# Antibody Fv variants against a flagellar operon protein

The target is a flagellar operon protein from Bacteriovoracales.

Target sequence: MERVTHQLTISKHAKKRLLERQIHFSENDYSRLNEAAHKLKLKGVKESLVITDDAAFILDIDRYCLITAVNKDELSDNIFTKIDATMIL

Starting Fv, numbered sequentially along each chain: VH: QVQLVQSGAEVKKPGSSVKVSCKASGGIFSGFPIHWVRQAPGQGLEWMGEILPSRGDTDYNQRFKGRVTITADESTSTAYMELSSLRSEDTAVYYCARLYVAPSENPIDIWGQGTLVTVSS VL: DIVMTQTPLSLSVTPGQPASISCRSSQSVEDDYGDNKLHWYLQKPGQSPQLLIYEADDRFSGVPDRFSGSGSGTDFTLKISRVEAEDVGVYYCMQNLYLPLTFGQGTKLEIK

Predicted starting complex, target first:
């Protein structure tokens, strides 16, 4: 049975992080991440860090899901394991 | 706010085709899937398929066995659903919709007004 | 296809009384991150469907707090704590974890 893959989903964990960390996540941000996920899937990426001006997002590319988000200011304090690729938008 | 406005009601003969339009106004068209859902009189909701306008990627419900074609035109912010080889059982209201998208803290779920397609001899 | 089975198919409720609608899926609709891809819609007479509850238990914007959702995996419930006249219509559950997207057969709510 085939999963839905044309619409990036946002996990409840990621929604919580967006709110807690006051990360703006507009329709434009969603559209950009959705297109980034597609490009990364074509390159065979499984899990990616996607960096914007304000934030970094961890995407599960196989499942088309935004897993978590952090403020860009906090990147230096985080350790990211299992990341196949990084994309800067 | 995003609105989805569909083309008007149609009366068709069996064996013909119908093409229903769905124009998005307000908001971003290209990066969000558009879904098509139909409802026969007095019946439930049936998903037909979807398109992601920016890539043109589609998914179809195999129940329609290749009779449905979904397209999009980014320049006019309009999606289309064409159903061919019409039968009387295809008499239904056809909806376009953005089914649950969660940008920020509020998801988007927006439906067109529906288009009645009547198939009769 | 994942079959979504609703019970009851109709119910008639006195205003101010509670109502409860069940939805069962033929397979789990919980994703790998613990999120249930199960949503509840209301279609009021003569209108397009409108989202009430998404991901099993989150209320959509503008939905009164008398509506609540619960459940996980294959078994889900929509509750209305005090039914009002404006709640009349047909309620549908829908899953969007797997293709094709599938709806329950609907539950018609009427006022006694």
């Amino acid at each position: 049975m085939e999963r839905v893959t044309h619409q990036l989903t946002i996990s409840k964990h990621a929604k919580k992080r967006l709110l807690e960390r006051q990360i703006h996540f507009s329709e434009n941000d969603y559209s950009r991440l959705n297109e980034a996920a597609h490009k990364l899937k074509l390159k065979g990426v499984k899990e990616s860090l996607v960096i914007t001006d304000d934030a970094a997002f961890i995407l599960d590319i196989d499942r088309y899901c935004l897993i978590t988000a952090v403020n860009k200011d906090e990147l230096s304090d985080n350790i990211f394991t299992k990341i196949d690729a990084t994309m800067i938008l | 706010q995003v609105q989805l406005v569909q083309s008007g009601a149609e009366v068709k003969k069996p064996g013909s085709s119908v093409k229903v339009s769905c124009k998005a106004s307000g908001g971003i068209f290209s990066g969000f899937p558009i879904h098509w859902v139909r409802q026969a009189p007095g019946q439930g909701l049936e998903w037909m398929g979807e398109i992601l306008p920016s890539r043109g990627d589609t998914d179809y419900n195999q129940r329609f066995k290749g009779r449905v074609t979904i397209t999009a035109d980014e320049s006019t912010s309009t999606a289309y659903m064409e159903l061919s080889s019409l039968r009387s059982e295809d008499t239904a209201v056809y909806y376009c919709a953005r089914l649950y998208v969660a940008p920020s803290e509020n998801p988007i779920d927006i439906w067109g007004q529906g288009t009645l397609v009547t198939v009769s001899s | 296809d994942i079959v979504m089975t609703q019970t009851p198919l109709s119910l008639s409720v006195t205003p101010g009384q509670p109502a409860s609608i069940s939805c069962r899926s033929s397979q789990s609709v919980e994703d790998d991150y613990g999120d249930n891809k199960l949503h509840w819609y209301l279609q009021k007479p003569g209108q397009s469907p409108q989202l009430l509850i998404y991901e099993a238990d989150d209320r959509f914007s503008g939905v009164p707090d008398r509506f609540s959702g619960s459940g996980s995996g294959t078994d889900f419930t929509l509750k209305i704590s005090r039914v009002e006249a404006e709640d009349v219509g047909v309620y549908y559950c829908m899953q969007n974890l797997y293709l094709p997207l599938t709806f329950g057969q609907g539950t018609k709510l009427e006022i006694k």

All structures and binding changes here are computed rather than measured, and reflect how a model rates each variant's predicted interface.

## VH Pro33 to Ser and VH Thr58 to Arg

Q: What happens when VH Pro33 goes to Ser and VH Thr58 to Arg?

A: Predicted binding holds level, so the starting design remains the running best. VH Pro33, in CDR-H1, rests against target His6 and Gln7. Serine gives up the histidine contact but hydrogen-bonds to the glutamine, while VH position 58, in CDR-H2, only grazes target His6 with either side chain. Elsewhere, VH Arg55 gains a salt bridge to target Glu35, and VH Gly31 and Tyr100 lose backbone hydrogen bonds. The gains and losses may cancel.

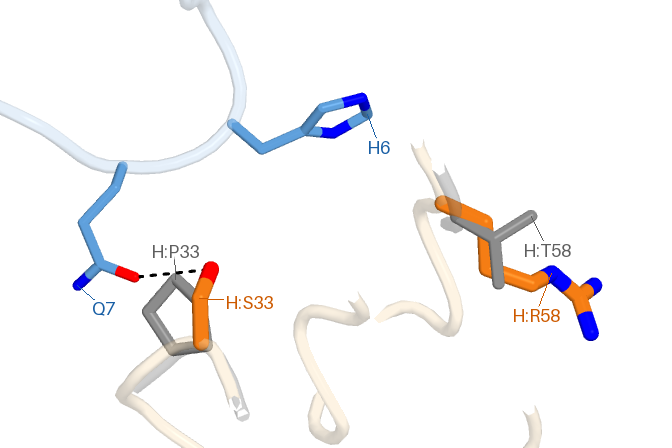
VH Pro33 to Ser and VH Thr58 to Arg near target His6 and Gln7, with old side chains gray, new ones orange and target residues blue. These views use one predicted model apiece and draw its polar contacts as dashes; only those that persist from model to model count as bonds in the text.

## VL Tyr98 to Phe

Q: How does VL Tyr98 to Phe, in CDR-L3, fare?

A: It ties with the running best in silico and is set aside. Both rings lie against target Met1 and Arg3. Removing the hydroxyl costs a hydrogen bond to that arginine, which apparently contributes little.

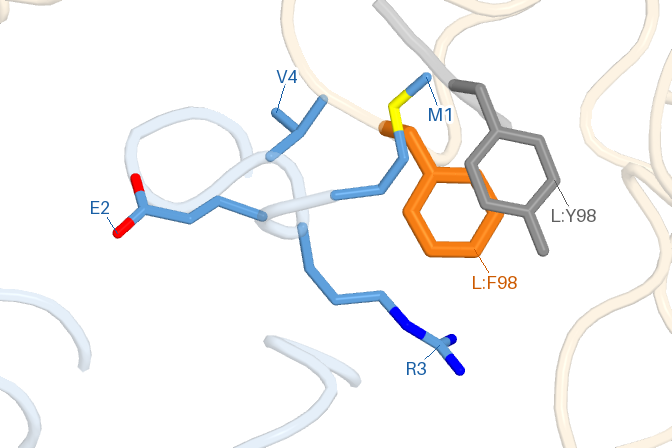
VL Tyr98 to Phe beside target Met1 through Val4.

## VH Pro103 to Thr and VL Asn96 to Lys

Q: What comes of pairing VH Pro103 to Thr with VL Asn96 to Lys?

A: The pair is predicted to boost binding and becomes the running best. In CDR-H3, proline skims target Phe25, and threonine also brushes target Ile10. Next door, VH Ala102 now meets target Ile10, and VH Ser104 hydrogen-bonds to the backbone of target Phe25. In CDR-L3, asparagine only grazes target Val4, whereas the longer lysine hydrogen-bonds to target Gln7. Removing a rigid proline may let CDR-H3 settle closer, but neither swap can be credited alone.

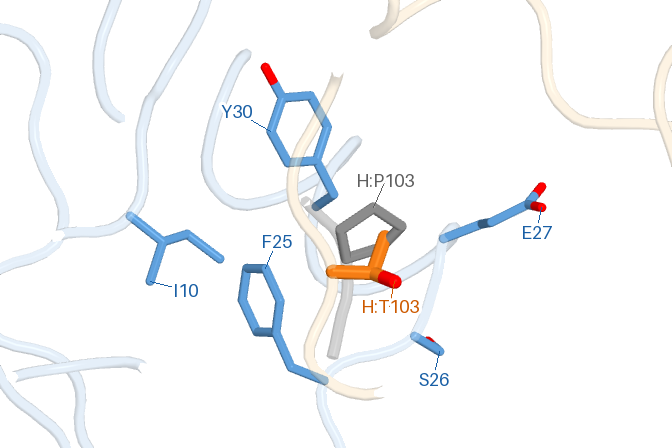
VH Pro103 to Thr near target Ile10, Phe25 and Tyr30.

## VL Tyr54 to Pro and VL Leu97 to Ile

Q: Where do VL Tyr54 to Pro and VL Leu97 to Ile lead?

A: They leave expected binding about the same, and neither is kept. The framework tyrosine has only a faint contact with target Lys15 to lose. In CDR-L3, isoleucine preserves leucine's contact with target Arg3 and its backbone bond to target Val4. VL Asp58 gains a salt bridge to target Lys15, while VL Lys96 loses its bond to target Gln7, which suggests that this bond is replaceable.

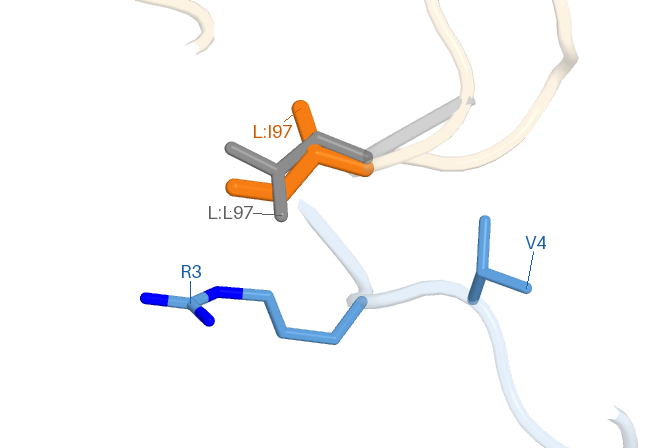
VL Leu97 to Ile beside target Arg3 and Val4.

## VL Leu99 to Ile

Q: What does VL Leu99 to Ile do in CDR-L3?

A: Modelled binding scarcely moves, and leucine stays. Both isomers sit against target Arg3 and Val4 and make a backbone-to-backbone hydrogen bond with target Glu2. Such a bond need not depend on where the side chain branches.

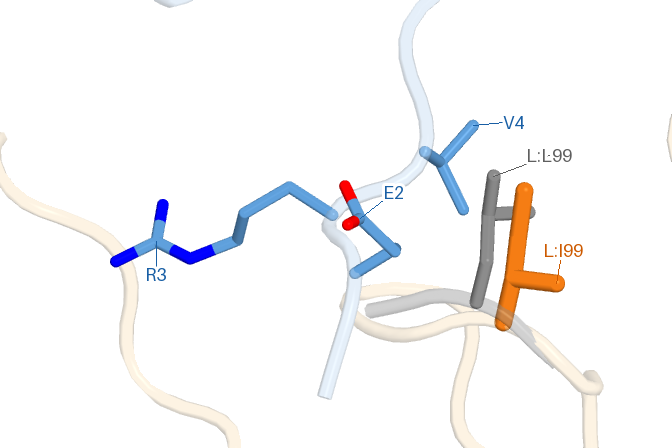
VL Leu99 to Ile alongside target Glu2, Arg3 and Val4.

## VH Gly31 to Ser

Q: Suppose VH Gly31, in CDR-H1, goes to Ser. What follows?

A: The swap is neutral in silico and is not carried forward. In the running best, glycine's backbone hydrogen-bonds to target Ser31, Asn34 and Glu35. Serine loses those bonds and simply leans on target Ser31. New backbone hydrogen bonds, from VH Ile28 to target Glu27 and from VL Glu55 to target Lys12, may compensate.

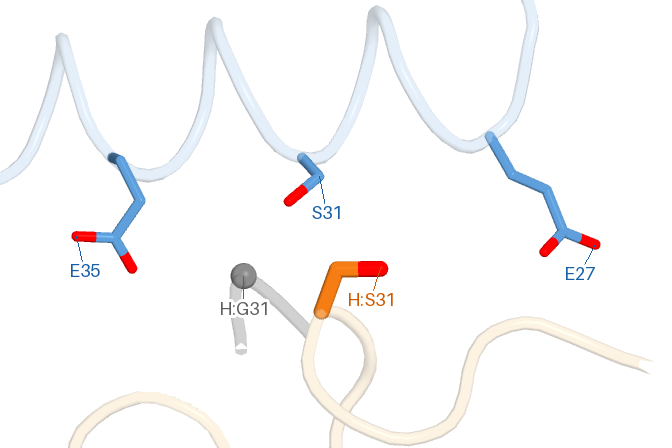
VH Gly31 to Ser near target Glu27, Ser31 and Glu35.

## VL Asp32 to Tyr and VL Tyr98 to Phe

Q: How does a design with VL Asp32 to Tyr and VL Tyr98 to Phe compare?

A: Predicted binding is about equal, so the running best stands. In CDR-L1, tyrosine still touches target Arg63 but cannot make aspartate's salt bridges to target Arg3 and Arg63. VL Phe98 again keeps the ring contacts without the hydrogen bond. Exposed salt bridges compete with water, which may be why losing them costs so little.

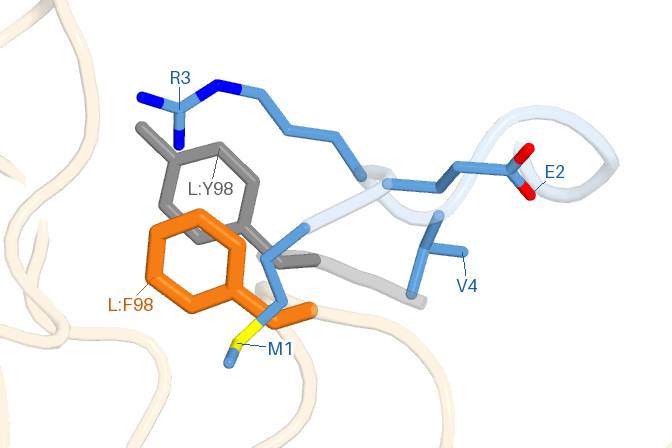
VL Tyr98 to Phe with target Met1, Glu2, Arg3 and Val4.

## VH Gly31 to Arg

Q: What is the effect of VH Gly31 to Arg?

A: The swap is predicted to diminish binding, and glycine stays. Like serine, arginine touches target Ser31 and forfeits glycine's backbone bonds, so that loss alone cannot explain the drop. Its bulk may disturb the fit against the target helix: VH Ser54 loses contact with target Glu35, and the backbone bonds that accompany serine do not appear. A new salt bridge from VH Arg55 to target Glu35 seems not to make up the difference.

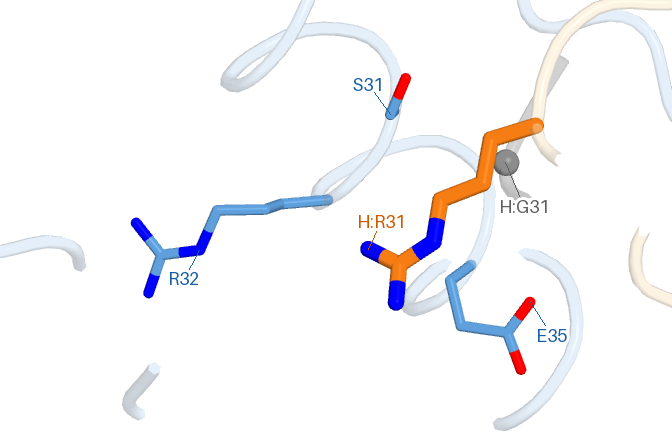
VH Gly31 to Arg near target Ser31, Arg32 and Glu35.

## VH Asp57 to Gln, VL Gln27 to Val and VL Tyr98 to Leu

Q: What if VH Asp57 to Gln, VL Gln27 to Val and VL Tyr98 to Leu come together?

A: The computed result is a draw, and none is kept. In CDR-H2, glutamine stays against target His6 but loses aspartate's hydrogen bond to target His38. Valine, in CDR-L1, drops a marginal contact with target Met1. Leucine meets target Glu2, whereas tyrosine lies against target Met1 and Arg3. VL Asp32 also loses its bridge to that arginine. The contacts do not explain why these losses are tolerated.

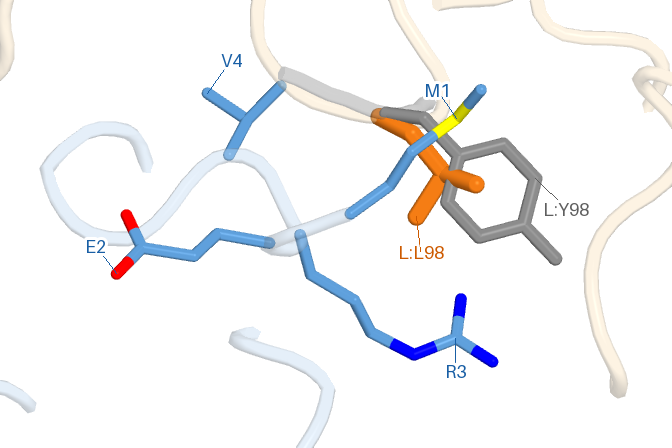
VL Tyr98 to Leu beside target Met1 through Val4.

## VL Lys37 to Met

Q: How does VL Lys37 to Met, in CDR-L1, turn out?

A: It is expected neither to help nor to hurt, so lysine remains. Lysine rests on target Thr9, which the uncharged methionine hardly reaches. Neither the charge nor the close contact looks essential.

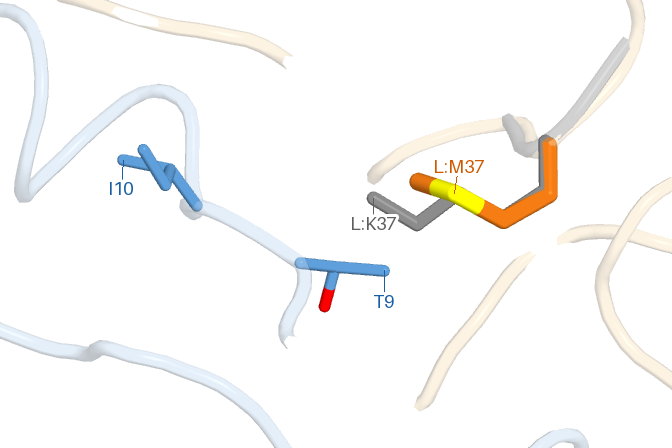
VL Lys37 to Met near target Thr9 and Ile10.

## VL Asp32 to Gln

Q: What does VL Asp32 to Gln bring?

A: It matches the running best in silico without replacing it. Salt bridges to target Arg3 and Arg63 give way to a hydrogen bond with the latter. Together with the tyrosine design, this suggests that the position does not need a negative charge.

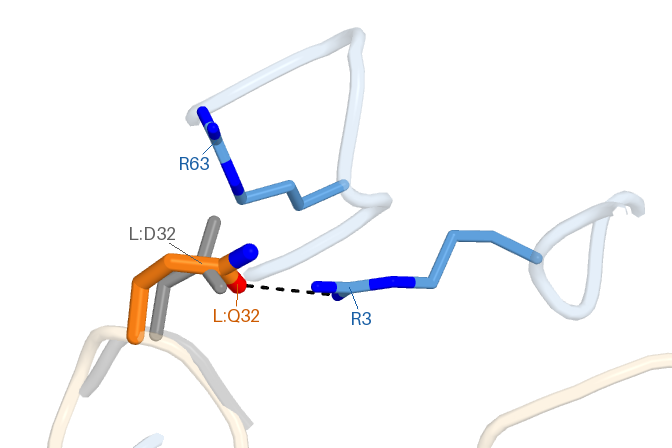
VL Asp32 to Gln with target Arg3 and Arg63.

## VH Asp57 to Glu

Q: What results from VH Asp57 to Glu?

A: No real change in binding is predicted, and aspartate stays. The longer acid still touches target His6 but loses the contact and hydrogen bond with target His38. Glutamine does likewise, so that bond appears dispensable.

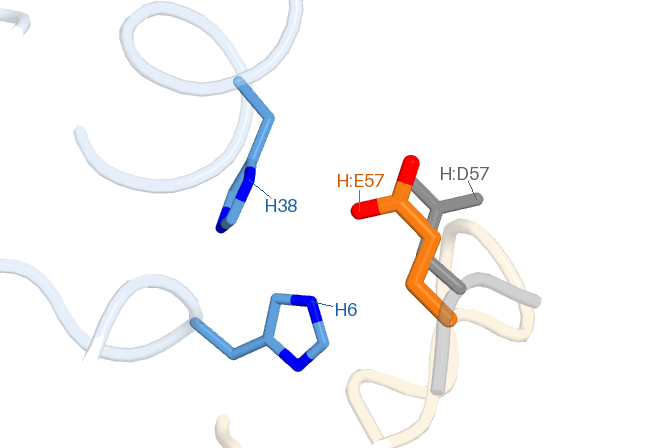
VH Asp57 to Glu near target His6 and His38.

## VH Arg55 to Phe

Q: How does VH Arg55 to Phe, in CDR-H2, compare?

A: This design outperforms the running best in silico and takes its place. Arginine contacts only target His38, while phenylalanine lies along target Glu35, His38, Lys39 and Leu42. The ring probably suits this helical face because leucine, the histidine ring and the carbon stems of the charged residues offer a surface to bury. VH Ile28 also gains a backbone bond to target Glu27.

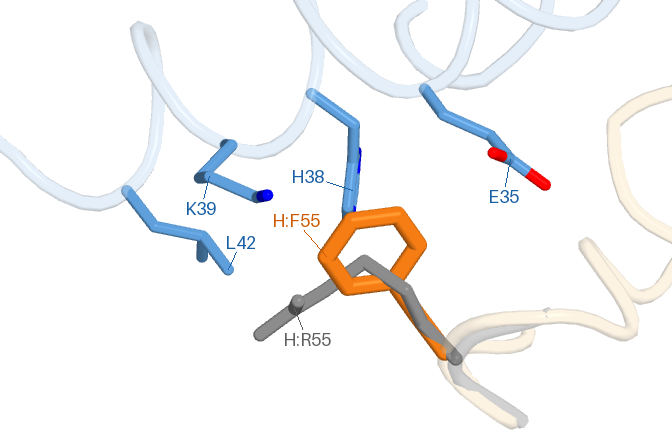
VH Arg55 to Phe with target Glu35, His38, Lys39 and Leu42.

## VH Ser104 to Thr, VH Asn106 to Gly and VL Asp31 to Asn

Q: What happens with VH Ser104 to Thr, VH Asn106 to Gly and VL Asp31 to Asn combined?

A: Together they are expected to help binding, and all join the running best. In CDR-H3, threonine keeps serine's hydrogen bonds to the backbone of target Phe25 and trades contact with target His24 for target Leu18, a plausible partner for its extra methyl. VH position 106 has no lasting contact before or after, though glycine might ease the loop's turn. In CDR-L1, asparagine skims target Thr9 and Cys65 as well as Arg3. Nearby, VH Ala102 reaches target Lys15 and VH Thr103 reaches target Ser26. Each swap's share is unknown.

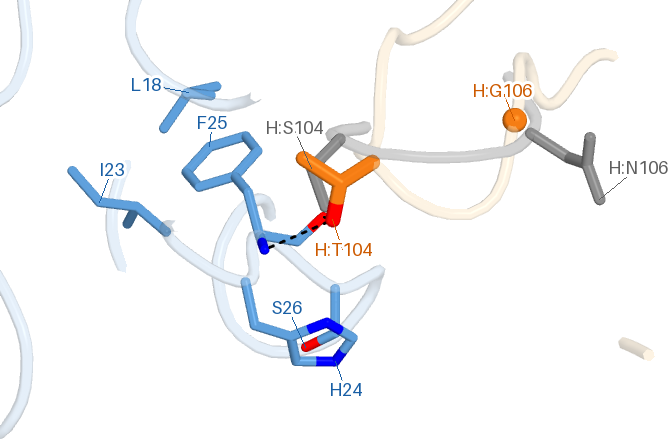
VH Ser104 to Thr and VH Asn106 to Gly near target Leu18 and Ile23 through Ser26.

## VL Asp57 to Glu

Q: Where does VL Asp57 to Glu, in CDR-L2, lead?

A: Predicted binding stays level, and the swap is not kept. Glutamate forms a salt bridge with target Lys12, which aspartate only grazes. The cost of shedding water and ordering flexible side chains may offset the attraction.

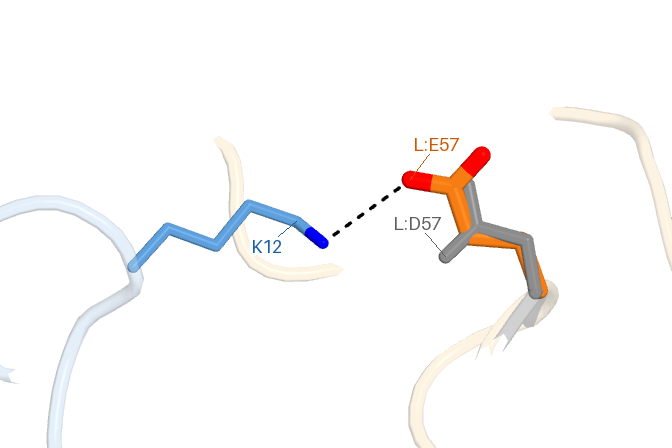
VL Asp57 to Glu beside target Lys12.

## The resulting design

The overall best carries VH Arg55 to Phe, Pro103 to Thr, Ser104 to Thr and Asn106 to Gly, with VL Asp31 to Asn and Asn96 to Lys. It far outperforms the start in silico, and its interface is predicted with confidence.

Final sequence: VH: QVQLVQSGAEVKKPGSSVKVSCKASGGIFSGFPIHWVRQAPGQGLEWMGEILPSFGDTDYNQRFKGRVTITADESTSTAYMELSSLRSEDTAVYYCARLYVATTEGPIDIWGQGTLVTVSS VL: DIVMTQTPLSLSVTPGQPASISCRSSQSVENDYGDNKLHWYLQKPGQSPQLLIYEADDRFSGVPDRFSGSGSGTDFTLKISRVEAEDVGVYYCMQKLYLPLTFGQGTKLEIK

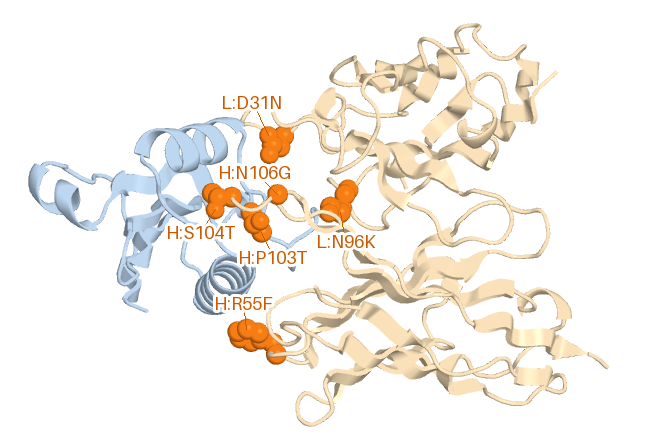
The whole final complex, with the target pale blue, the binder pale orange and side chains that differ from the start as orange spheres.

## What this target wants from a binder

The predictions most clearly favor phenylalanine at VH position 55, against the target helix from Glu35 to Leu42. They also favor threonines at VH positions 103 and 104, near target Leu18, Phe25 and Ser26, although the credit is shared with VH Gly106, VL Asn31 and VL Lys96.

The modelled interface further rests on VH Glu50 and Asp59 hydrogen-bonding to target His6, VH Tyr100 bonding to target Gln7 and Lys15, and VL Tyr33 lying against target Asp60, Cys65 and Ile67, though no swap tests them. VL positions 97 and 99 pair with the target's N-terminal backbone and accept leucine or isoleucine.

The predictions favor a small residue at VH position 31, with arginine the one to avoid. They give little reason to chase individual salt bridges at VL positions 32 and 57, or hydrogen bonds at VH position 57 and VL position 98.